Target: ribosome maturation factor RimP, from the Terrabacteria group (the sequence may cover only one domain of it).

Target sequence: MDLQITKTILEPFLKEHDLIFYDVELVKEFGYLILRVTLDKKGGIDVDTLGLANEYLSERIDKYDSDMPEYLLEVSSPGAEKVLRNDEEILESIGMYTHVEVENMIYEGELVEADPMSITLRINIKGRFKKMNIKKEEIKLIRLAVKI

Starting binder, the first template: MTLYELILAIARRAEDKGLVEVEDKGNAILVIDPNGKFRAIRPNGFDDSDTPEQDERFLKLYDELQ

Structure prediction before any mutation:
Amino acid sequence: MDLQITKTILEPFLKEHDLIFYDVELVKEFGYLILRVTLDKKGGIDVDTLGLANEYLSERIDKYDSDMPEYLLEVSSPGAEKVLRNDEEILESIGMYTHVEVENMIYEGELVEADPMSITLRINIKGRFKKMNIKKEEIKLIRLAVKI
Amino acid sequence: MTLYELILAIARRAEDKGLVEVEDKGNAILVIDPNGKFRAIRPNGFDDSDTPEQDERFLKLYDELQ
């Protein structure tokens, strides 16, 4: 099965509900095949909308792949620690608390600015807030984080 | 017991242990993790009648969640 067909099937639903396609994967867990689709929404997605997306996809997927074996269909959100995978996701996360890994350091703080080459975090160092500019080329991982 | 009902039972046991919140919508099982991740899960393409052999994997997992 071409997993990107899942995105094509969902496009009308995504547009109607202002949703963002995040990821699709096909994995085997607990002895069952799982088709896992991850959707996001600016400002957060509610669980009832994921249920509707699950039903929408379930009703339509057989048209595109009648050879698909038995599987569990999972439609999910990225969670509070979403990995930011590209410039668009980084820009959408301005104002949010982030976790940023570079080769030898981990920084956690609010993402306050982003441009094509770099990001700027507002971090707390020993009780003082400071802005830190980090080159995107140095970033090994950037994700959302829960502020403790 | 159907596979849907078995999945719901496993989810409910995790809910009883405080690991998740669960809502059964009848057509999908909604699961809310403590980290804010939401999931909607349903079996597709399974026969409504279960055999004991098809259930053993989930029953074993259910027992391991004790």

The structures here are computed, and so is every change in binding; nothing was measured, and whether any of these designs really binds is unknown.

### Trial 1: Pro43Leu

According to the structural model, replacing Pro43 with leucine sharply decreases binding to the target. Pro43 sits on the binder's third strand, where it only grazes the target's Tyr71 and Leu72. The leucine has no reliably predicted position, so its contacts cannot be compared. With so little contact to lose, the interface does not explain a drop this large. One possibility is that the strand itself depends on proline's rigidity here. The template stays as it was.

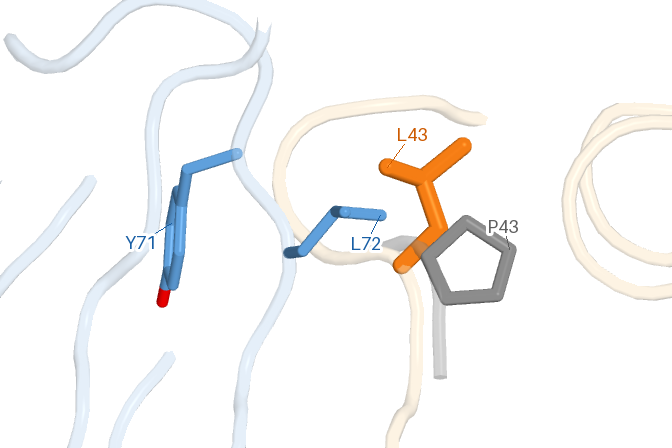
Close-up of Pro43Leu, with the old side chain in gray, the new one in orange and the target's Tyr71 and Leu72 in blue. Each close-up shows one of several predicted models, with close polar atoms joined by dashes; only those that persist from model to model count as bonds in the text.

### Trial 2: Phe38Met

Following the replacement of Phe38 with methionine, predicted binding to the target is essentially unaltered. Phe38, on the third strand, lies against the target's Ile45, Asp46, Val47 and Leu50, while its backbone hydrogen-bonds with Ser77. Methionine keeps every one of these contacts. Elsewhere, the binder's Glu64 picks up a contact with the target's Phe30. The likely reason for the even result is that this patch asks for a large, greasy side chain and does not need an aromatic ring. The replacement is not carried forward.

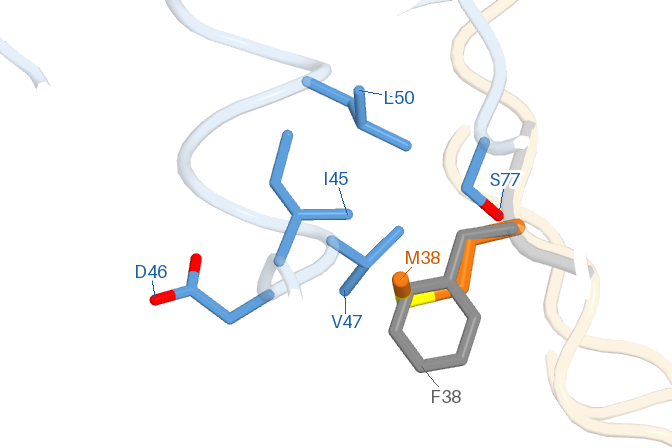
Close-up of Phe38Met beside the target's Ile45, Asp46, Val47, Leu50 and Ser77.

### Trial 3: Ile7Lys

Change: Ile7 to lysine. Predicted effect on the binder's hold on the target: looser. Ile7 is on the first helix and rests against the target's Leu72, one greasy side chain on another. The model cannot place the lysine with confidence, so no new contact can be credited to it. A charged side chain is probably a poor partner for leucine, which offers it nothing to pair with. The template keeps Ile7.

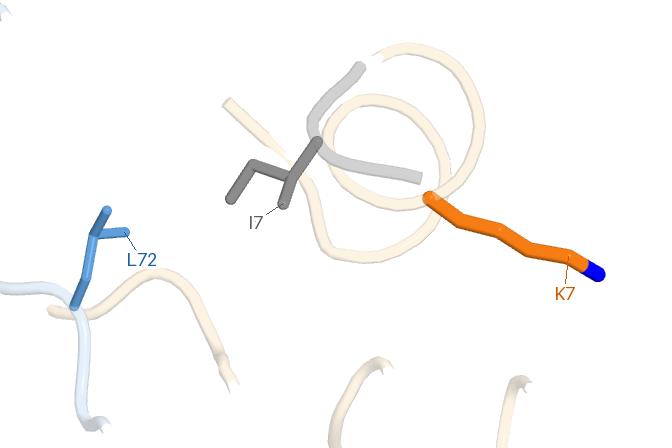
Close-up of Ile7Lys, with the variant laid onto the earlier design's pose, near the target's Leu72.

### Trial 4: Leu30Val and Arg39Gln

According to the structural model, making these two replacements together decreases binding to the target. Leu30, on the second strand, packs against the target's Val47. Arg39, on the third strand, lies along Glu74 and Ser76. Neither new side chain has a dependable predicted position. Valine is smaller than leucine, and glutamine lacks arginine's positive charge, which could matter next to Glu74. Either change could be responsible, and this trial cannot separate them. Both are dropped.

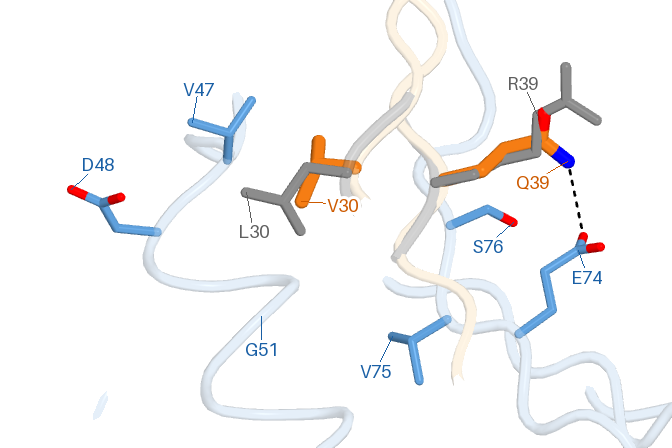
Close-up of Leu30Val and Arg39Gln, with the target's Val47, Asp48, Gly51, Glu74, Val75 and Ser76.

### Trial 5: Arg39Glu

Following the replacement of Arg39 with glutamate, predicted binding to the target is greatly reduced. In the template, the arginine's long side chain rests on the target's Glu74 and Ser76. The glutamate's own position is uncertain in the model, but the reversal of charge is not: a negative side chain now belongs where a positive one faced Glu74. Repulsion between like charges is the probable reason. Arg39 stays in the template.

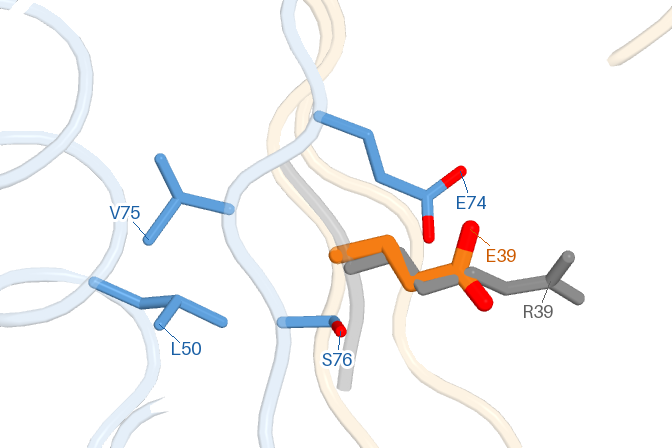
Close-up of Arg39Glu, with the target's Leu50, Glu74, Val75 and Ser76.

### Trial 6: Ala28Gln

Change: Ala28 to glutamine. Predicted effect on the binder's hold on the target: tighter. Ala28 is on the second strand and makes no lasting contact with the target. Glutamine reaches it: the side chain packs on Gly51, hydrogen-bonds to that residue's backbone and forms another hydrogen bond with Glu55. The surroundings shift too. The binder's Pro43 now packs on Leu72, and Asn44 trades a hydrogen bond with Ser58 for one with Asp65, while Lys25 loses its salt bridge with Asp48. The gain probably comes from a longer, polar side chain meeting polar partners that alanine could not reach. This design becomes the new template.

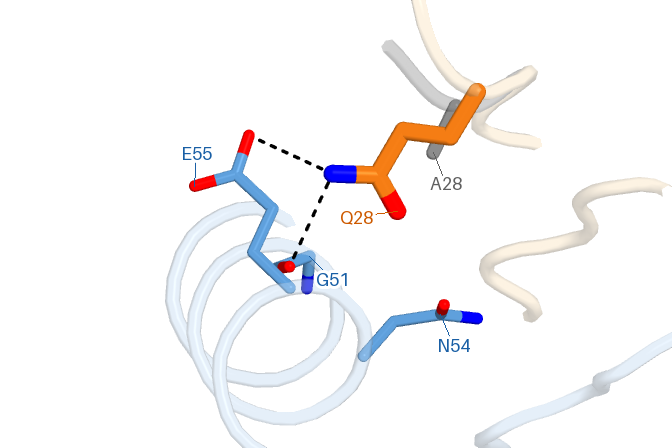
Close-up of Ala28Gln, with the target's Gly51, Asn54 and Glu55.

### Trial 7: Arg39Tyr and Ala40Met

According to the structural model, this pair of replacements strongly decreases binding to the target. The two residues are neighbors on the third strand. Arg39 covers the target's Glu74 and Ser76; Ala40 fits against Leu50 and Asn54, and its backbone hydrogen-bonds with Asn54 and Val75. Neither tyrosine nor methionine is placed with confidence. Tyrosine gives up the positive charge near Glu74, and methionine is much bulkier than the alanine it replaces, so either could do harm. The trial does not show how the loss divides between them. The template is unchanged.

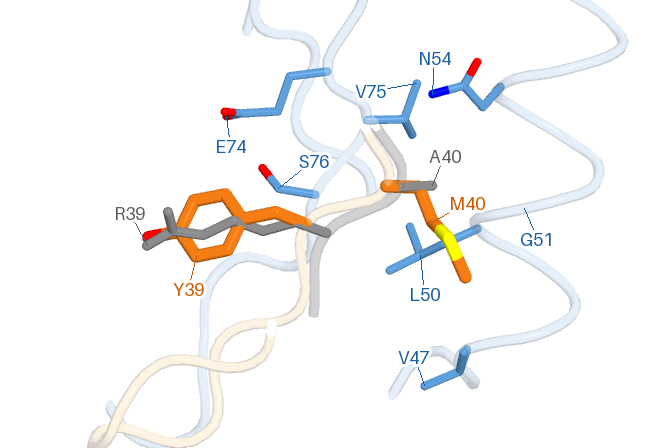
Close-up of Arg39Tyr and Ala40Met, with the target's Val47, Leu50, Gly51, Asn54, Glu74, Val75 and Ser76.

### Trial 8: Asn44Pro

Following the replacement of Asn44 with proline, predicted binding to the target is reduced. Asn44, near the end of the third strand, hydrogen-bonds with the target's Asp65 and Tyr71, and its backbone pairs with that of Tyr71. Proline swaps all of this for packing against Tyr32, Glu70, Tyr71 and Leu72. Nearby, Ile41 loses its contact with Glu74, Arg42 its contact with Asn54, and Phe46 its contact with Glu70. Proline has no polar side chain and no backbone N–H to offer, so the extra packing probably fails to repay the lost hydrogen bonds. Asn44 remains.

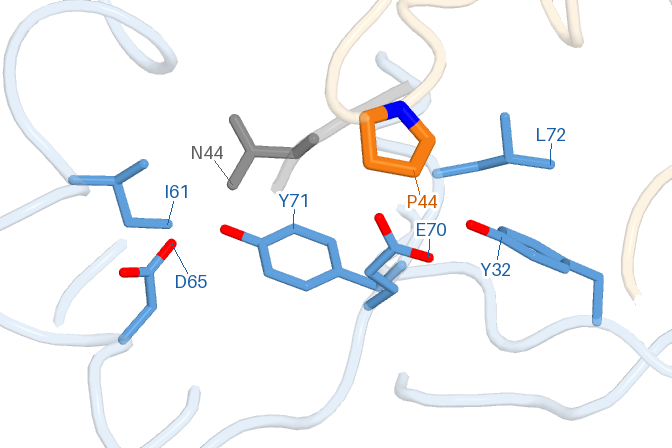
Close-up of Asn44Pro, with the target's Tyr32, Ile61, Asp65, Glu70, Tyr71 and Leu72.

### Trial 9: Ile41Tyr

Change: Ile41 to tyrosine. Predicted effect on the binder's hold on the target: looser. Ile41, on the third strand, packs on the target's Glu74. Tyrosine seems to do more, packing on both Leu72 and Glu74 and hydrogen-bonding to Glu74. Around it, however, Ala40 loses its contact with Leu50 and Arg42 its contact with Asn54, while Asn44 exchanges its hydrogen bond with Asp65 for one with Ser58. The larger side chain may disturb its neighbors by more than it contributes, though the contacts alone do not settle the matter. Ile41 is kept.

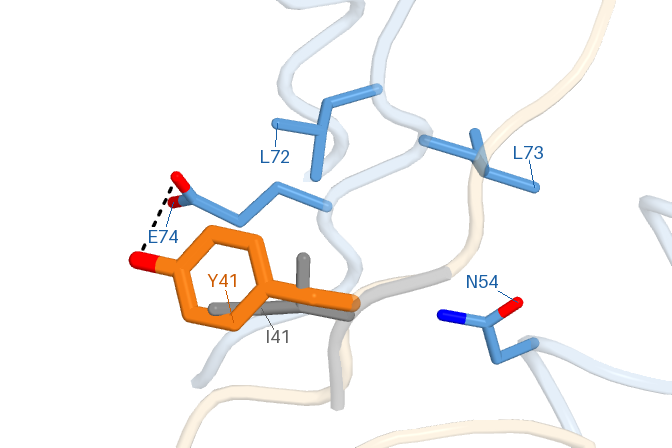
Close-up of Ile41Tyr, with the target's Asn54, Leu72, Leu73 and Glu74.

### Trial 10: Asn44Asp

According to the structural model, replacing Asn44 with aspartate sharply decreases binding to the target. The two side chains are almost the same size, but asparagine is neutral and aspartate is negative. The template's Asn44 hydrogen-bonds with the target's Asp65 and Tyr71; the aspartate has no trustworthy predicted position. Since Asp65 is itself negative, repulsion between like charges is the likely cause. The template keeps its asparagine.

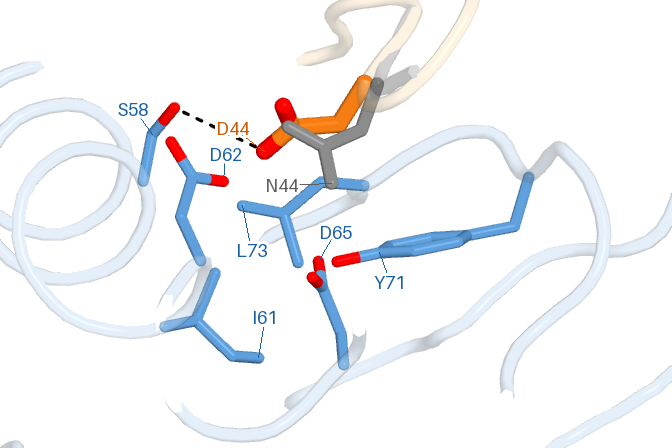
Close-up of Asn44Asp, with the target's Ser58, Ile61, Asp62, Asp65, Tyr71 and Leu73.

### Trial 11: Arg42Tyr

Following the replacement of Arg42 with tyrosine, predicted binding to the target is greatly reduced. Arg42, on the third strand, lies against the target's Asn54, Ser58 and Leu73, and its backbone pairs with that of Leu73. Tyrosine retains only the backbone pairing. Gln28 gains a hydrogen bond with Asn54, but Ala40 loses its contact with Leu50 and Ile41 its contact with Glu74. The loss probably reflects the missing reach of arginine's long, flexible side chain across this mostly polar patch. Arg42 stays.

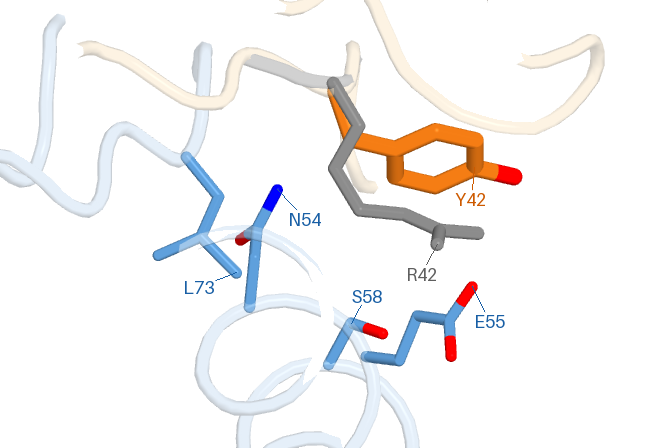
Close-up of Arg42Tyr, with the target's Asn54, Glu55, Ser58 and Leu73.

### Trial 12: Arg57Met

Change: Arg57 to methionine. Predicted effect on the binder's hold on the target: neither tighter nor looser. Arg57, on the second helix, packs on the target's Gly31 and Tyr32, and its side chain hydrogen-bonds to the backbone of Gly31. Methionine makes no lasting contact at all. That so visible a loss costs nothing suggests the arginine's contacts contribute little overall, perhaps because they lie at an exposed edge. The template retains Arg57.

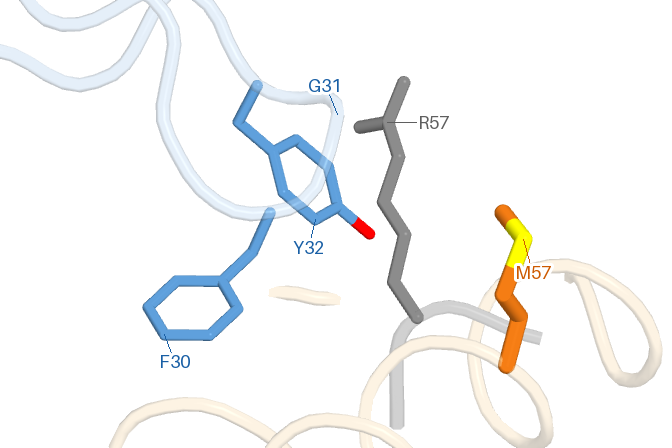
Close-up of Arg57Met, with the target's Phe30, Gly31 and Tyr32.

### Trial 13: Glu64Tyr

According to the structural model, replacing Glu64 with tyrosine increases binding to the target. Glu64, on the second helix, has only a slight contact with the target's Phe30. Tyrosine packs on Phe30, Ile34 and Leu72 and hydrogen-bonds to Glu74. Lys60 and Asp63 also come to rest on Phe30, while Ile7, Arg39 and Ile41 lose contacts with Leu72, Ser76 and Glu74 respectively. An aromatic side chain with a hydroxyl group plausibly suits a greasy surface that has an acidic residue beside it, whereas glutamate offers little to the first and repels the second. This design is the new template.

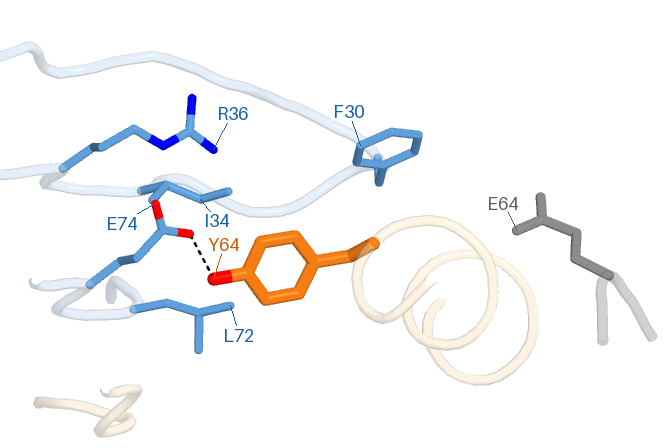
Close-up of Glu64Tyr, with the old binder laid onto the new pose, near the target's Phe30, Ile34, Arg36, Leu72 and Glu74.

### Trial 14: Lys37Thr

Following the replacement of Lys37 with threonine, predicted binding to the target is about unaltered. Lys37, at the start of the third strand, forms a salt bridge with the target's Glu74 but also sits close to Arg36, a like charge. Threonine merely brushes Ser77, Pro78 and Gly79. Ile7, Arg39 and Ile41 regain their contacts with Leu72, Ser76 and Glu74, while Asn44 loses its hydrogen bond with Asp65, and Lys60 and Asp63 move off Phe30. The lysine's attraction to Glu74 may be largely offset by its repulsion from Arg36, leaving little to lose. Lys37 remains.

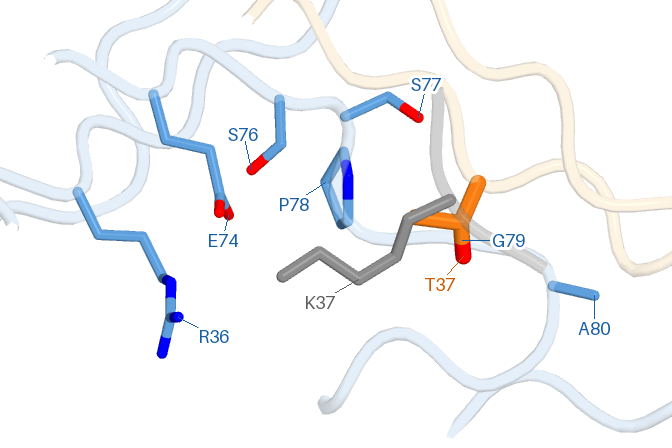
Close-up of Lys37Thr, with the target's Arg36, Glu74, Ser76, Ser77, Pro78, Gly79 and Ala80.

### Trial 15: Phe38Met and Asn44Lys

Change: Phe38 to methionine, together with Asn44 to lysine. Predicted effect on the binder's hold on the target: tighter. Met38 packs on the target's Ile45, Asp46, Val47 and Ser77 and keeps the backbone hydrogen bonds with Ser77. Lys44 gives up the hydrogen bonds with Asp65 and Tyr71 for a salt bridge with Asp62 and hydrogen bonds to Ser58, while its backbone still pairs with Tyr71. Arg39 regains Ser76, and Arg42 gains a hydrogen bond with Asn54. Methionine alone made no difference in an earlier template, so the lysine is the likelier source of the gain, its positive charge suiting an acidic patch. Lysine was not tried alone, so this remains unproven. Both replacements enter the template.

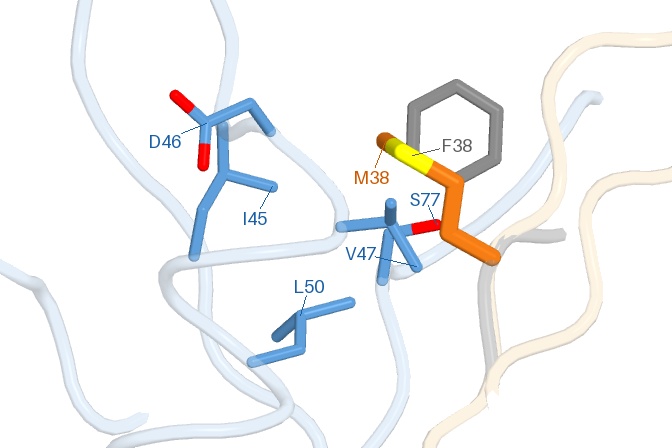
Close-up of Phe38Met, with the target's Ile45, Asp46, Val47, Leu50 and Ser77.

### Trial 16: Thr51Tyr and Lys60Leu

According to the structural model, this pair of replacements leaves binding to the target about unaffected. Residue 51 is in a loop and makes no lasting contact with the target as either threonine or tyrosine. Residue 60, on the second helix, packs on the target's Phe30 as either lysine or leucine. With the contacts unchanged, an even result is unsurprising, although opposing small effects could be hidden in the pair. Neither replacement is adopted.

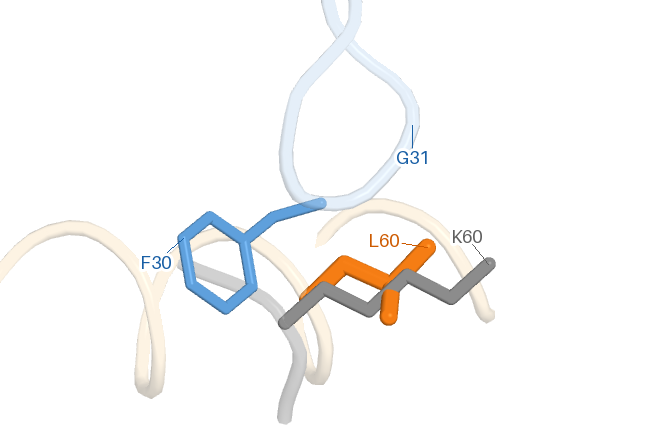
Close-up of Lys60Leu, with the target's Phe30 and Gly31.

### The best design

The best design overall is the one from trial 15, which carries Ala28Gln, Phe38Met, Asn44Lys and Glu64Tyr. It is predicted to bind far better than the starting binder.

Best binder: MTLYELILAIARRAEDKGLVEVEDKGNQILVIDPNGKMRAIRPKGFDDSDTPEQDERFLKLYDYLQ

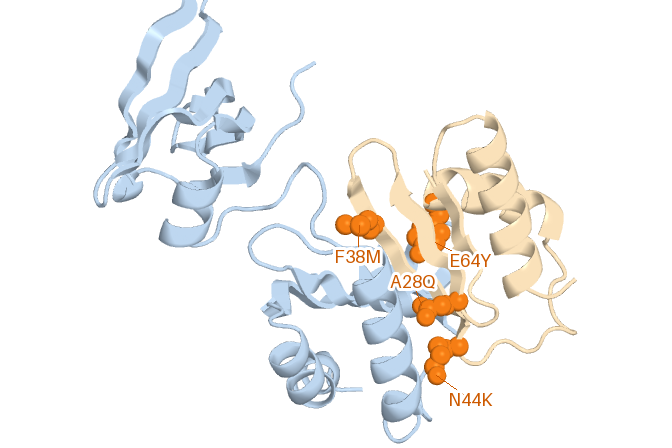
The whole final complex, with the target in pale blue, the binder in pale orange and the side chains that differ from the start as orange spheres.

### What this target wants from a binder

The predictions favor a binder whose third strand, residues 38 to 44, pairs with the target's strand from Tyr71 to Ser77, with the second strand and both helices adding contacts around it.

Along that strand, position 38 wants a large, greasy side chain, and phenylalanine and methionine serve about equally. Position 39 favors arginine beside the target's Glu74. Glutamate there is strongly disfavored; glutamine and tyrosine also appeared in weaker designs, but only alongside a second replacement. Position 41 favors isoleucine over tyrosine, and position 42 clearly favors arginine over tyrosine. Proline is much preferred to leucine at 43, for reasons the contacts do not reveal. Position 44 faces Ser58, Asp62 and Asp65: lysine looks best, with the caution that it arrived together with Met38. Asparagine is workable, proline is worse, and aspartate is to be avoided.

Beyond the strand, position 28 rewards a polar side chain long enough to reach Gly51 and Glu55, as glutamine does. Position 64 rewards tyrosine, which covers Phe30, Ile34 and Leu72 and hydrogen-bonds to Glu74. Position 7 should stay greasy against Leu72; lysine is disfavored there.

Positions 37 and 57 tolerate the changes tried, and 51 and 60 tolerated theirs as a pair, so these are places where other needs of the design might be met. The broadest caution concerns charge: the target's surface here is rich in acidic residues, and the two replacements that put a new negative charge near them, at 39 and 44, are both predicted to be very costly.